Client: The target is a cupin domain-containing protein from the Terrabacteria group.

Target sequence: MEIEREGQPATLGTGHAAVRFSNPTTGGDVMPTIRAEFHRLRAGAVSEPRREVGSSVWQVFAGSGSVSISGIKHLLDRGDLFVVPSWAEYQLTSGDGLDLFRFSDAPIFEALGLYRIEVGR

Starting nanobody, numbered sequentially: EVQLVESGGGLVQAGESLRLSCAASGSTSGILFWGWYRQPPGKQREGVAAITWLGTIDYAESVKGRFAISKANAKNTVYLQMNSLRPEDTAVYYCKVYRGYRSYWGQGTQVTVSS

Co-folded model of the target and the binder:
């Protein structure tokens, strides 16, 4: 399977942008079962709080910062991995810049009709 | 290729329990999703419960707290425990998996809940 960057990054809050990788054959997610994204937060940026059905694994590609998951803060450095469980509220905070990959099972729940998302509380 | 066989359906009275099984055979390595769907009489098929490759479990709102999905990896079998059954749970229940880019369905098992 080939992964490509597509479209312009979406703004997810002040200083927070993301791009979803797509399957060039179908135009959809990289796989019917996996969503892949790249996220960038500018220095000092704080993402909007979010929760969604489906779990995600994040990897810090570059930079530093923190993530709050269900109200508990975790410091982040390059190479760190963390999991956001389904429907857990999370919020990212950038130190001097924070770049992350994100992989989730959201496409499965979209196909089942069970997907939900809340942004900004 | 994956073949799925559901079992455990039947006729029960409201308030009773049933346990459905879905056994997978064939090329079962690399399955990234196990799910249960149901088709009530005269309605479209709807998602009921799922387990994903990340271990995420979720349910349709109408069955939360009453149904539980589980998986026995050594047996390549997924289960749906259905407690406190109601007449509106009457449907043909289907098992589904995703392997690679393809989905596979069982033939279904009838569950009928009388009042």
């Amino acid at each position: 399977m080939e992964i490509e960057r597509e479209g312009q990054p979406a703004t997810l809050g002040t200083g927070h942008a993301a791009v979803r990788f797509s399957n060039p054959t179908t135009g959809g997610d990289v796989m019917p079962t996996i969503r892949a994204e790249f996220h960038r937060l500018r220095a000092g940026a704080v993402s909007e709080p979010r929760r969604e059905v489906g779990s995600s694994v994040w990897q810090v590609f570059a930079g530093s910062g923190s993530v709050s998951i269900s109200g508990i803060k975790h410091l982040l450095d390059r190479g760190d991995l963390f999991v956001v469980p389904s429907w857990a509220e999370y919020q990212l905070t950038s130190g001097d810049g924070l770049d992350l990959f994100r992989f989730s099972d959201a496409p499965i729940f979209e196909a089942l009709g069970l997907y939900r998302i809340e942004v900004g509380r | 290729e994956v073949q799925l066989v559901e079992s455990g359906g039947g006729l029960v009275q409201a308030g009773e329990s049933l346990r459905l099984s879905c056994a997978a055979s064939g090329s079962t390595s690399g399955i990234l999703f196990w799910g249960w769907y149901r088709q009530p009489p005269g309605k479209q098929r709807e998602g009921v419960a799922a387990i994903t490759w990340l271990g995420t479990i979720d349910y349709a709102e109408s069955v939360k707290g009453r149904f539980a999905i589980s998986k026995a990896n050594a047996k390549n079998t997924v289960y749906l425990q259905m407690n406190s059954l109601r007449p509106e749970d009457t449907a043909v229940y289907y098992c589904k998996v995703y392997r690679g880019y393809r989905s596979y369905w069982g033939q279904g098992t009838q569950v009928t809940v009388s009042s």

Consultant: Every structure here, and every gain, loss or unchanged outcome, is computed rather than measured.

Client: The binder's CDR2 residue Asp58 rests against target Phe109. How does p.Asp58Glu affect affinity?

Consultant: Predicted affinity increases. Glu58 keeps Phe109, adds packing against target Val53 and hydrogen-bonds to target Ser86, probably because its extra methylene extends its reach. This mutant becomes the parent, the design we build on.

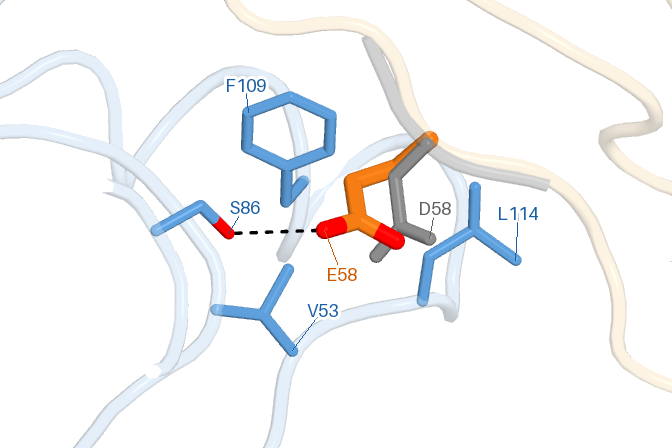
Position 58 in p.Asp58Glu, with the old side chain gray, the new one orange, and target Val53, Ser86, Phe109 and Leu114 blue. Dashes in these pictures mark polar contacts in a single prediction; the discussion ignores those that don't recur across predictions.

Client: Also in CDR2, Thr52 hydrogen-bonds to target Asp105 and touches Ile108 and Phe109, while Leu54 lies against target Ser55, Ser104 and Asp105. What does p.Thr52Arg/p.Leu54Phe do?

Consultant: It sharply lowers predicted affinity, leaving no reliable binding pose. Arginine could in principle pair with Asp105, but both replacements add bulk and may crowd the interface. The parent stays.

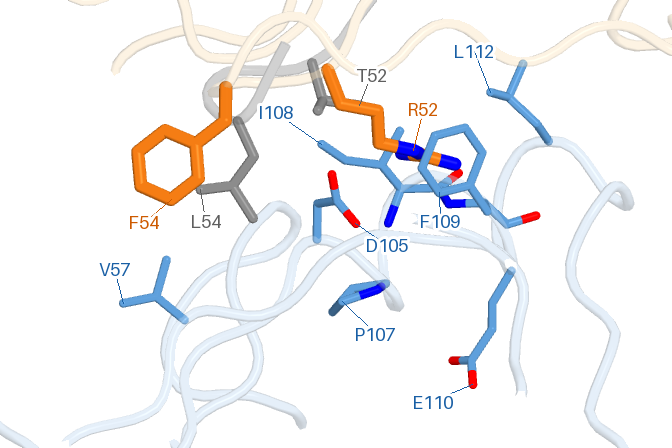
Mutant p.Thr52Arg/p.Leu54Phe overlaid on the parent's pose, near target Asp105, Ile108 and Phe109.

Client: CDR1's Phe33 contacts the target's helical Ile108 and Leu112. What follows from p.Phe33Asp?

Consultant: Decline, predicted to be steep, with no dependable pose. In this parent, exchanging a ring for a short, charged side chain probably costs too much hydrophobic contact.

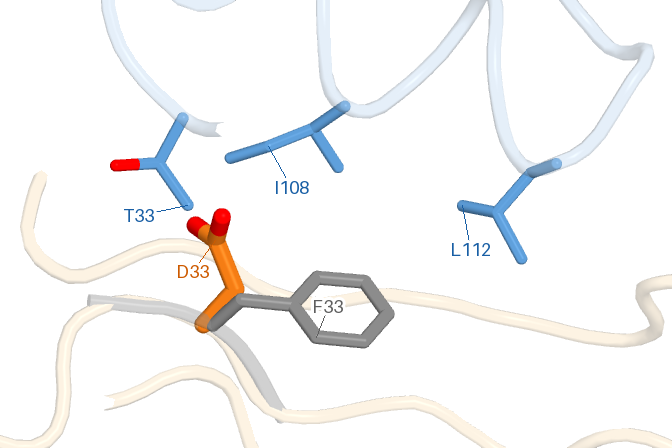
Mutant p.Phe33Asp overlaid on the parent's pose, near target Thr33, Ile108 and Leu112.

Client: CDR2's Thr56 hydrogen-bonds to target Ser55 and Asp105 and touches Phe109. CDR3's Tyr101 grazes target Met31 and Pro32. Would you expect p.Thr56Tyr/p.Tyr101Phe to help?

Consultant: No, it should greatly hinder engagement, and no credible complex emerges. A tyrosine probably cannot reproduce Thr56's short-range hydrogen bonds, though the replacement at 101 may contribute.

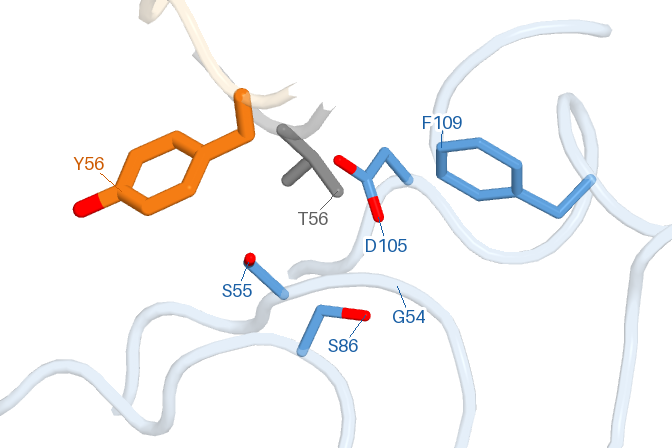
Replacement p.Thr56Tyr overlaid on the parent's pose, near target Ser55, Asp105 and Phe109.

Client: Phe33 covers target Ile108 and Leu112, and Leu54 meets target Ser55, Ser104 and Asp105. Does p.Phe33Ile/p.Leu54Val make the association less stable?

Consultant: Yes, much less stable in the prediction, with no trustworthy pose. Both side chains stay hydrophobic, but smaller, beta-branched shapes may fit these surfaces poorly. Their effects cannot be separated.

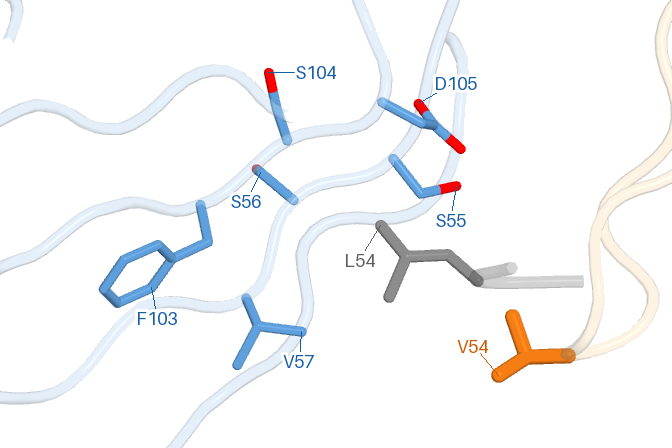
Replacement p.Leu54Val overlaid on the parent's pose, near target Ser55, Ser104 and Asp105.

Client: CDR1's Leu32 leans on target Thr33. What is the net effect of p.Leu32Tyr?

Consultant: A net loss in predicted binding. Tyr32 touches the same threonine, so the larger ring finds no new partner. The contacts do not explain the drop.

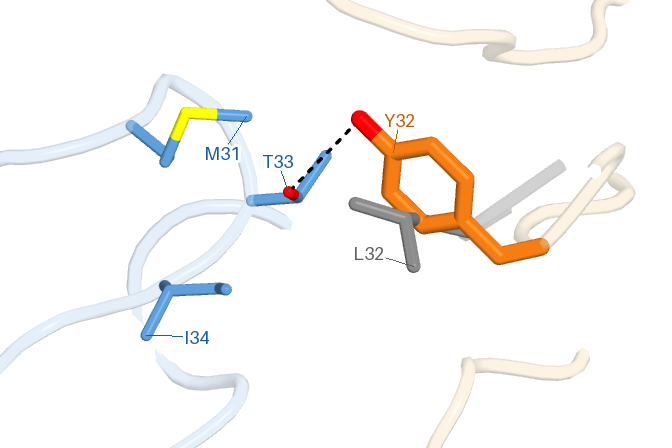
Replacement p.Leu32Tyr, beside target Met31, Thr33 and Ile34.

Client: In CDR3, Tyr98 lies against target Pro32 and Thr33, and Gly100 brushes target Met31. Evaluate p.Tyr98Leu/p.Gly100Pro.

Consultant: Predicted affinity decreases greatly, and the binder's placement becomes uncertain. Leucine gives up an aromatic face well suited to the target's proline, while Pro100 restricts a flexible backbone. Either could be responsible.

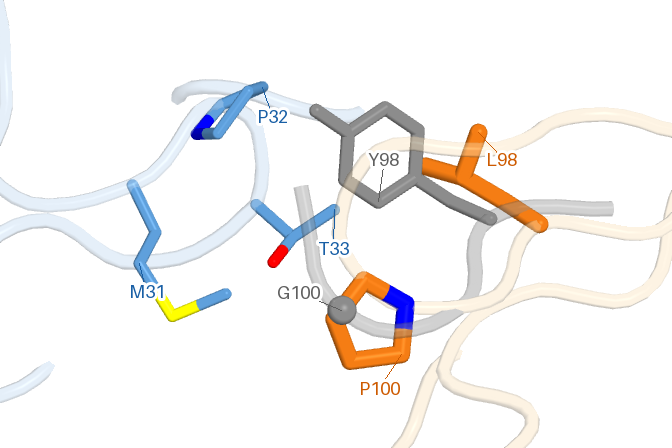
Mutant p.Tyr98Leu/p.Gly100Pro, with target Met31, Pro32 and Thr33.

Client: Phe33 still sits on target Ile108 and Leu112, and CDR2's Tyr59 just reaches target Leu114. What does p.Phe33Tyr/p.Tyr59Leu do to affinity?

Consultant: It raises predicted affinity. Tyr33 keeps both partners and adds target Thr33, Leu59 remains marginal, and the binder's Ala50 now meets target Leu112. The wider contact may explain the gain, though neither replacement is isolated. Both enter the new parent.

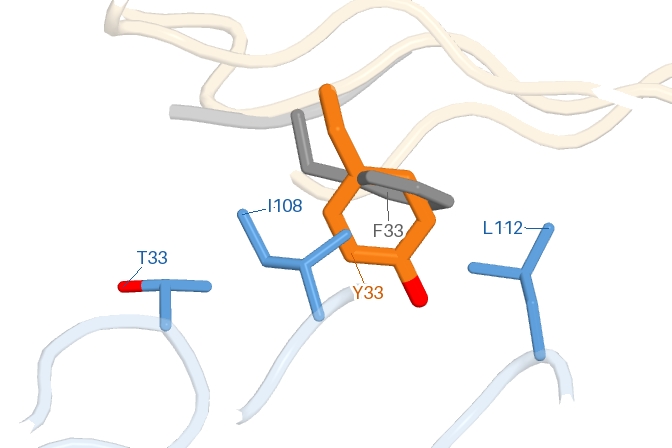
Replacement p.Phe33Tyr, with target Thr33, Ile108 and Leu112.

Client: Thr52 bonds to target Asp105 beside Ile108 and Phe109, and Leu59 skims target Leu114. A verdict on p.Thr52Met/p.Leu59Tyr?

Consultant: Decline, a large predicted one, without a reliable pose. Earlier parents accommodate Tyr59, so suspicion falls on methionine, which may be too long for position 52.

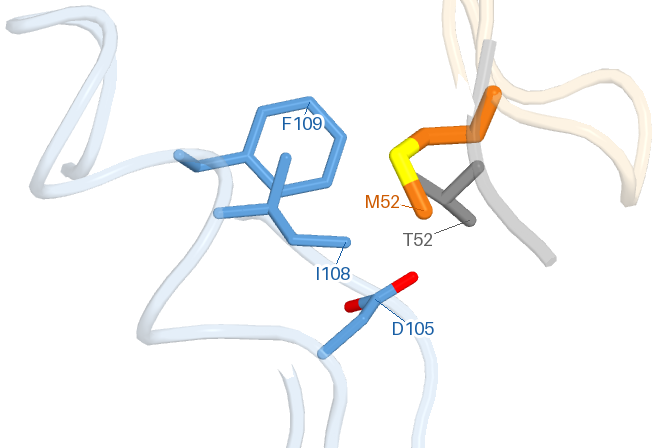
Replacement p.Thr52Met, with target Asp105, Ile108 and Phe109.

Client: Tyr33 contacts target Thr33, Ile108 and Leu112, while Leu54 meets target Ser55, Ser104 and Asp105. Should p.Tyr33Lys/p.Leu54Tyr help engagement?

Consultant: No, it should hinder it severely, and no convincing pose is predicted. Lysine brings a long, charged side chain to a largely hydrophobic patch, and a ring at 54 may fit badly. The blame could lie with either.

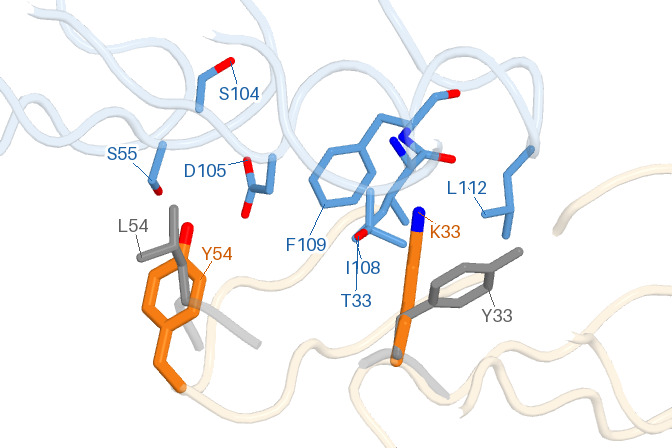
Mutant p.Tyr33Lys/p.Leu54Tyr overlaid on the parent's pose, near target Ser55, Asp105, Ile108 and Leu112.

Client: Tyr33 has those same partners, and Glu58 touches target Val53 and Phe109 and hydrogen-bonds to Ser86. Does p.Tyr33Asp/p.Glu58Ala destabilize the association?

Consultant: No, the modelled association becomes much more stable, and this is the new parent. Asp33 keeps target Thr33 and Ile108, while Ala58 keeps only Phe109. The binder's Leu32 loses target Thr33, and its Ala50 loses Leu112.

These reduced contacts do not explain the gain. Asp33 fares badly alongside Glu58 and Tyr59, so its surroundings evidently matter. Perhaps removing the charge at 58 helps the binder settle near the target's acidic Asp105, but neither replacement can be credited alone.

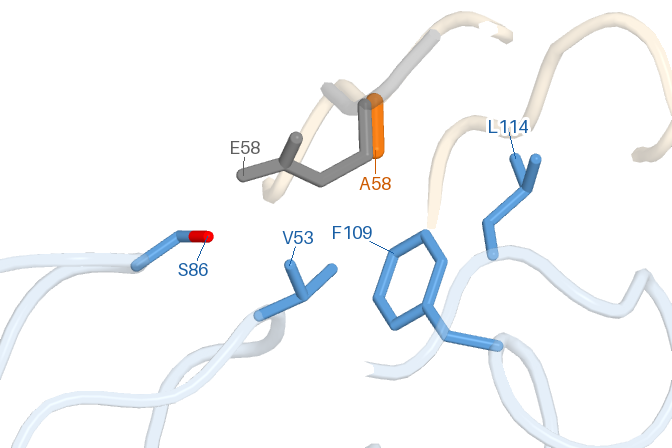
Replacement p.Glu58Ala, with target Val53, Ser86, Phe109 and Leu114.

Client: Asp33 now touches target Thr33 and Ile108, and Tyr98 rests on target Pro32 and Thr33. What is the net effect of p.Asp33Tyr/p.Tyr98His?

Consultant: A large net loss in predicted binding. Tyr33 reaches only Ile108, His98 keeps both partners, and the binder's Leu32 regains target Thr33. Tyrosine may suit position 33 less in this parent, or histidine's smaller, more polar ring may pack less well.

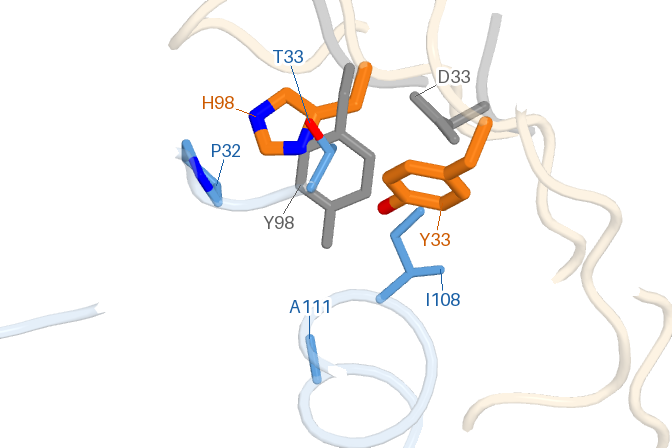
Mutant p.Asp33Tyr/p.Tyr98His, with target Pro32, Thr33 and Ile108.

Client: Thr52 retains its hydrogen bond to target Asp105 and its contacts with Ile108 and Phe109. How does p.Thr52Ala affect affinity?

Consultant: There is no discernible predicted effect. Ala52 touches Asp105 and Phe109 but loses Ile108 and the hydrogen bond. The binder's Asp33 trades Ile108 for a hydrogen bond to target Thr33, Trp53 also packs against that threonine, and Ala50 picks up Ile108. These shifts may compensate, suggesting that compactness matters more at 52 than the hydroxyl. The parent keeps Thr52.

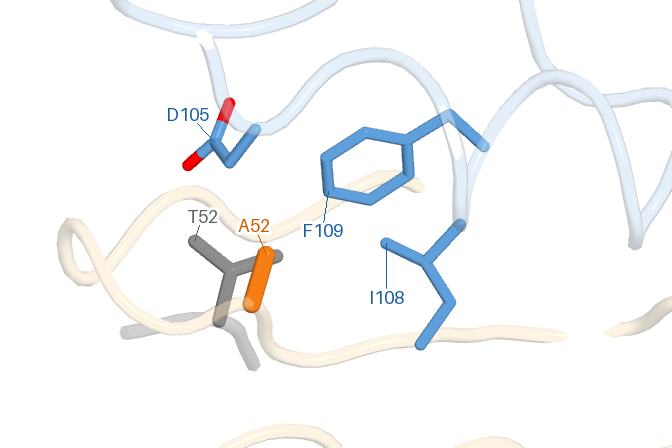
Replacement p.Thr52Ala, with target Asp105, Ile108 and Phe109.

Client: With Thr52 still beside target Asp105, and CDR3's Lys96 grazing target Ala111, what does p.Thr52Glu/p.Lys96Arg do?

Consultant: It lowers predicted affinity drastically, and no pose is dependable. Glutamate would put extra length and negative charge next to Asp105, a likelier cause than the conservative replacement at 96.

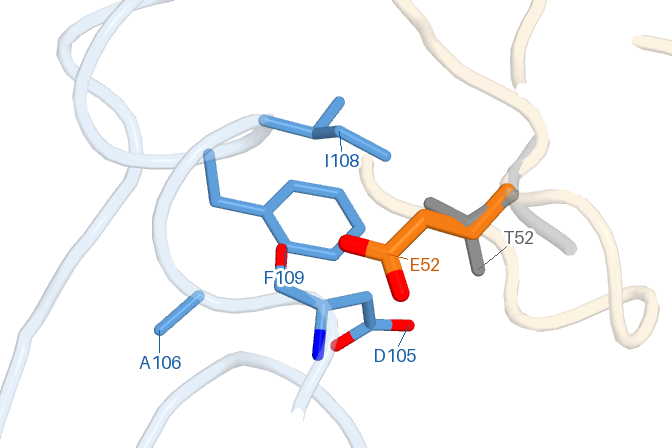
Replacement p.Thr52Glu overlaid on the parent's pose, near target Asp105, Ile108 and Phe109.

Client: Leu54 now contacts target Ser55 and Asp105, and Tyr98 covers target Pro32 and Thr33. Your word for p.Leu54Gln/p.Tyr98Asp?

Consultant: Decline, computed to be severe, with no well-defined complex. Both replacements swap hydrophobic surface for polar groups, probably weakening packing at one or both sites.

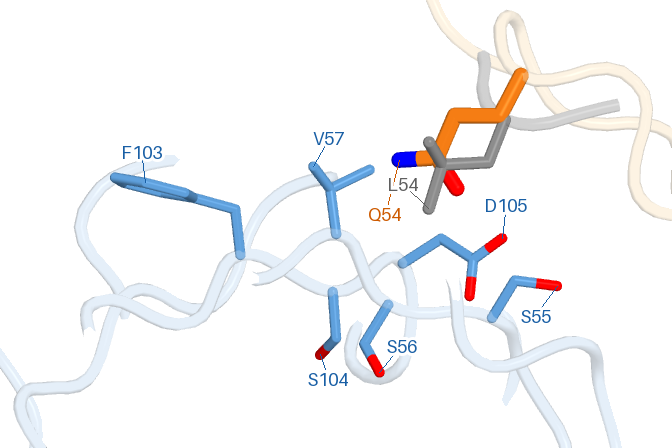
Replacement p.Leu54Gln overlaid on the parent's pose, near target Ser55, Ser104 and Asp105.

Client: Thr52 bonds to target Asp105, and Tyr98 lies on target Pro32 and Thr33. Would you expect p.Thr52Pro/p.Tyr98Trp to help?

Consultant: No, it should hinder engagement substantially. Pro52 packs against Asp105, Ile108 and Phe109 without the hydrogen bond, while Trp98 keeps Thr33 but swaps Pro32 for Ile108. Since alanine does without that bond, backbone strain from proline or the lost Pro32 contact seems more likely.

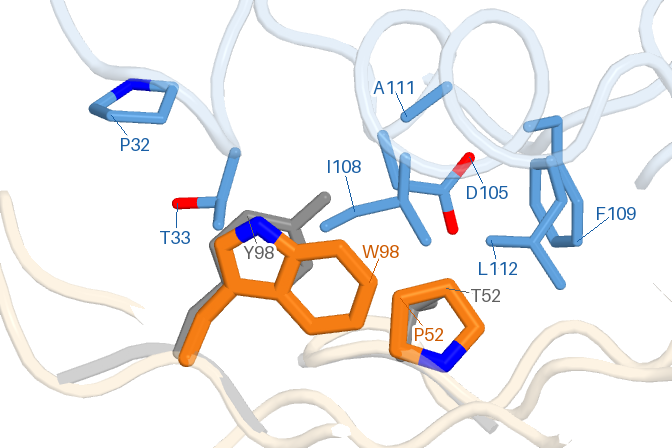
Mutant p.Thr52Pro/p.Tyr98Trp, with target Pro32, Thr33, Asp105, Ile108 and Phe109.

Client: Leu59 makes only glancing contact with target Leu114. Does p.Leu59Ile make the association less stable?

Consultant: No, predicted stability is about the same. Ile59 touches Leu114 just as lightly, so branching probably matters little at this edge. The parent keeps Leu59.

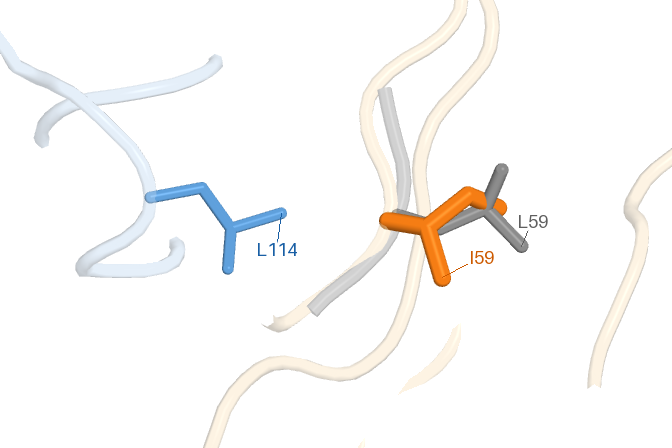
Replacement p.Leu59Ile, beside target Leu114.

Client: CDR2's Ala50 now sits against target Phe109, and Leu54 against target Ser55 and Asp105. What is the net effect of p.Ala50Leu/p.Leu54Phe?

Consultant: A heavy net loss in predicted binding, with no credible pose. Both replacements enlarge side chains already touching the target, so crowding is plausible at either site.

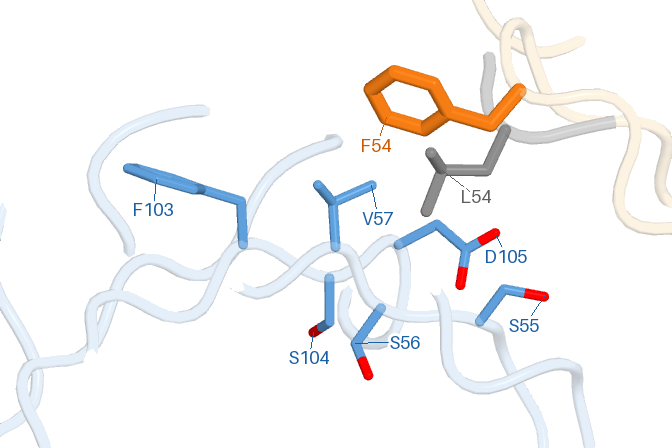
Replacement p.Leu54Phe overlaid on the parent's pose, near target Ser55, Ser104 and Asp105.

Client: Which design comes out best overall?

Consultant: The one carrying p.Phe33Asp/p.Asp58Ala/p.Tyr59Leu relative to the start. It is predicted to bind far better, with a confidently modelled interface.

Its sequence: EVQLVESGGGLVQAGESLRLSCAASGSTSGILDWGWYRQPPGKQREGVAAITWLGTIALAESVKGRFAISKANAKNTVYLQMNSLRPEDTAVYYCKVYRGYRSYWGQGTQVTVSS

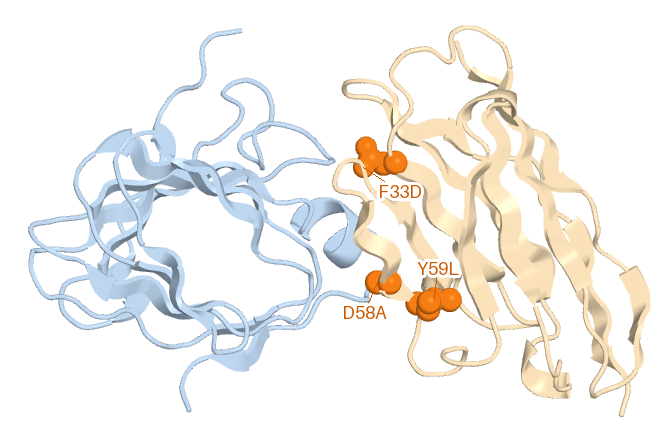
The final complex, with the target pale blue, the binder pale orange and side chains that differ from the start as orange spheres.

Client: What does this target want from a binder?

Consultant: The predictions favor a compact CDR2 fitted around target Asp105, Ile108 and Phe109. The binder's Thr52 and Thr56 hydrogen-bond to Asp105, with Thr56 also bonding to target Ser55, though alanine serves about as well at 52. Ala50 and Ala58 offer small, nonpolar surfaces to Phe109. The binder's Trp53 bonds to the backbone of target Thr33 and packs against Ile34 and Asp105, while Leu54 covers Ser55 and Asp105.

Outside CDR2, they favor Tyr98 against target Pro32 and Thr33, and Asp33 in the company of Ala58 and Leu59. In the framework, Tyr37 packs against target Leu112 and Gly47 forms a backbone hydrogen bond with it. Peripheral position 59 accepts leucine or isoleucine.

The predictions discourage tyrosine at binder position 32, bulk at 50 or 56, long side chains or proline at 52, and replacing Leu54 or Tyr98. Except at 32, those warnings rest on paired replacements, so individual blame is uncertain. Position 33 should always be judged together with the rest of the binder.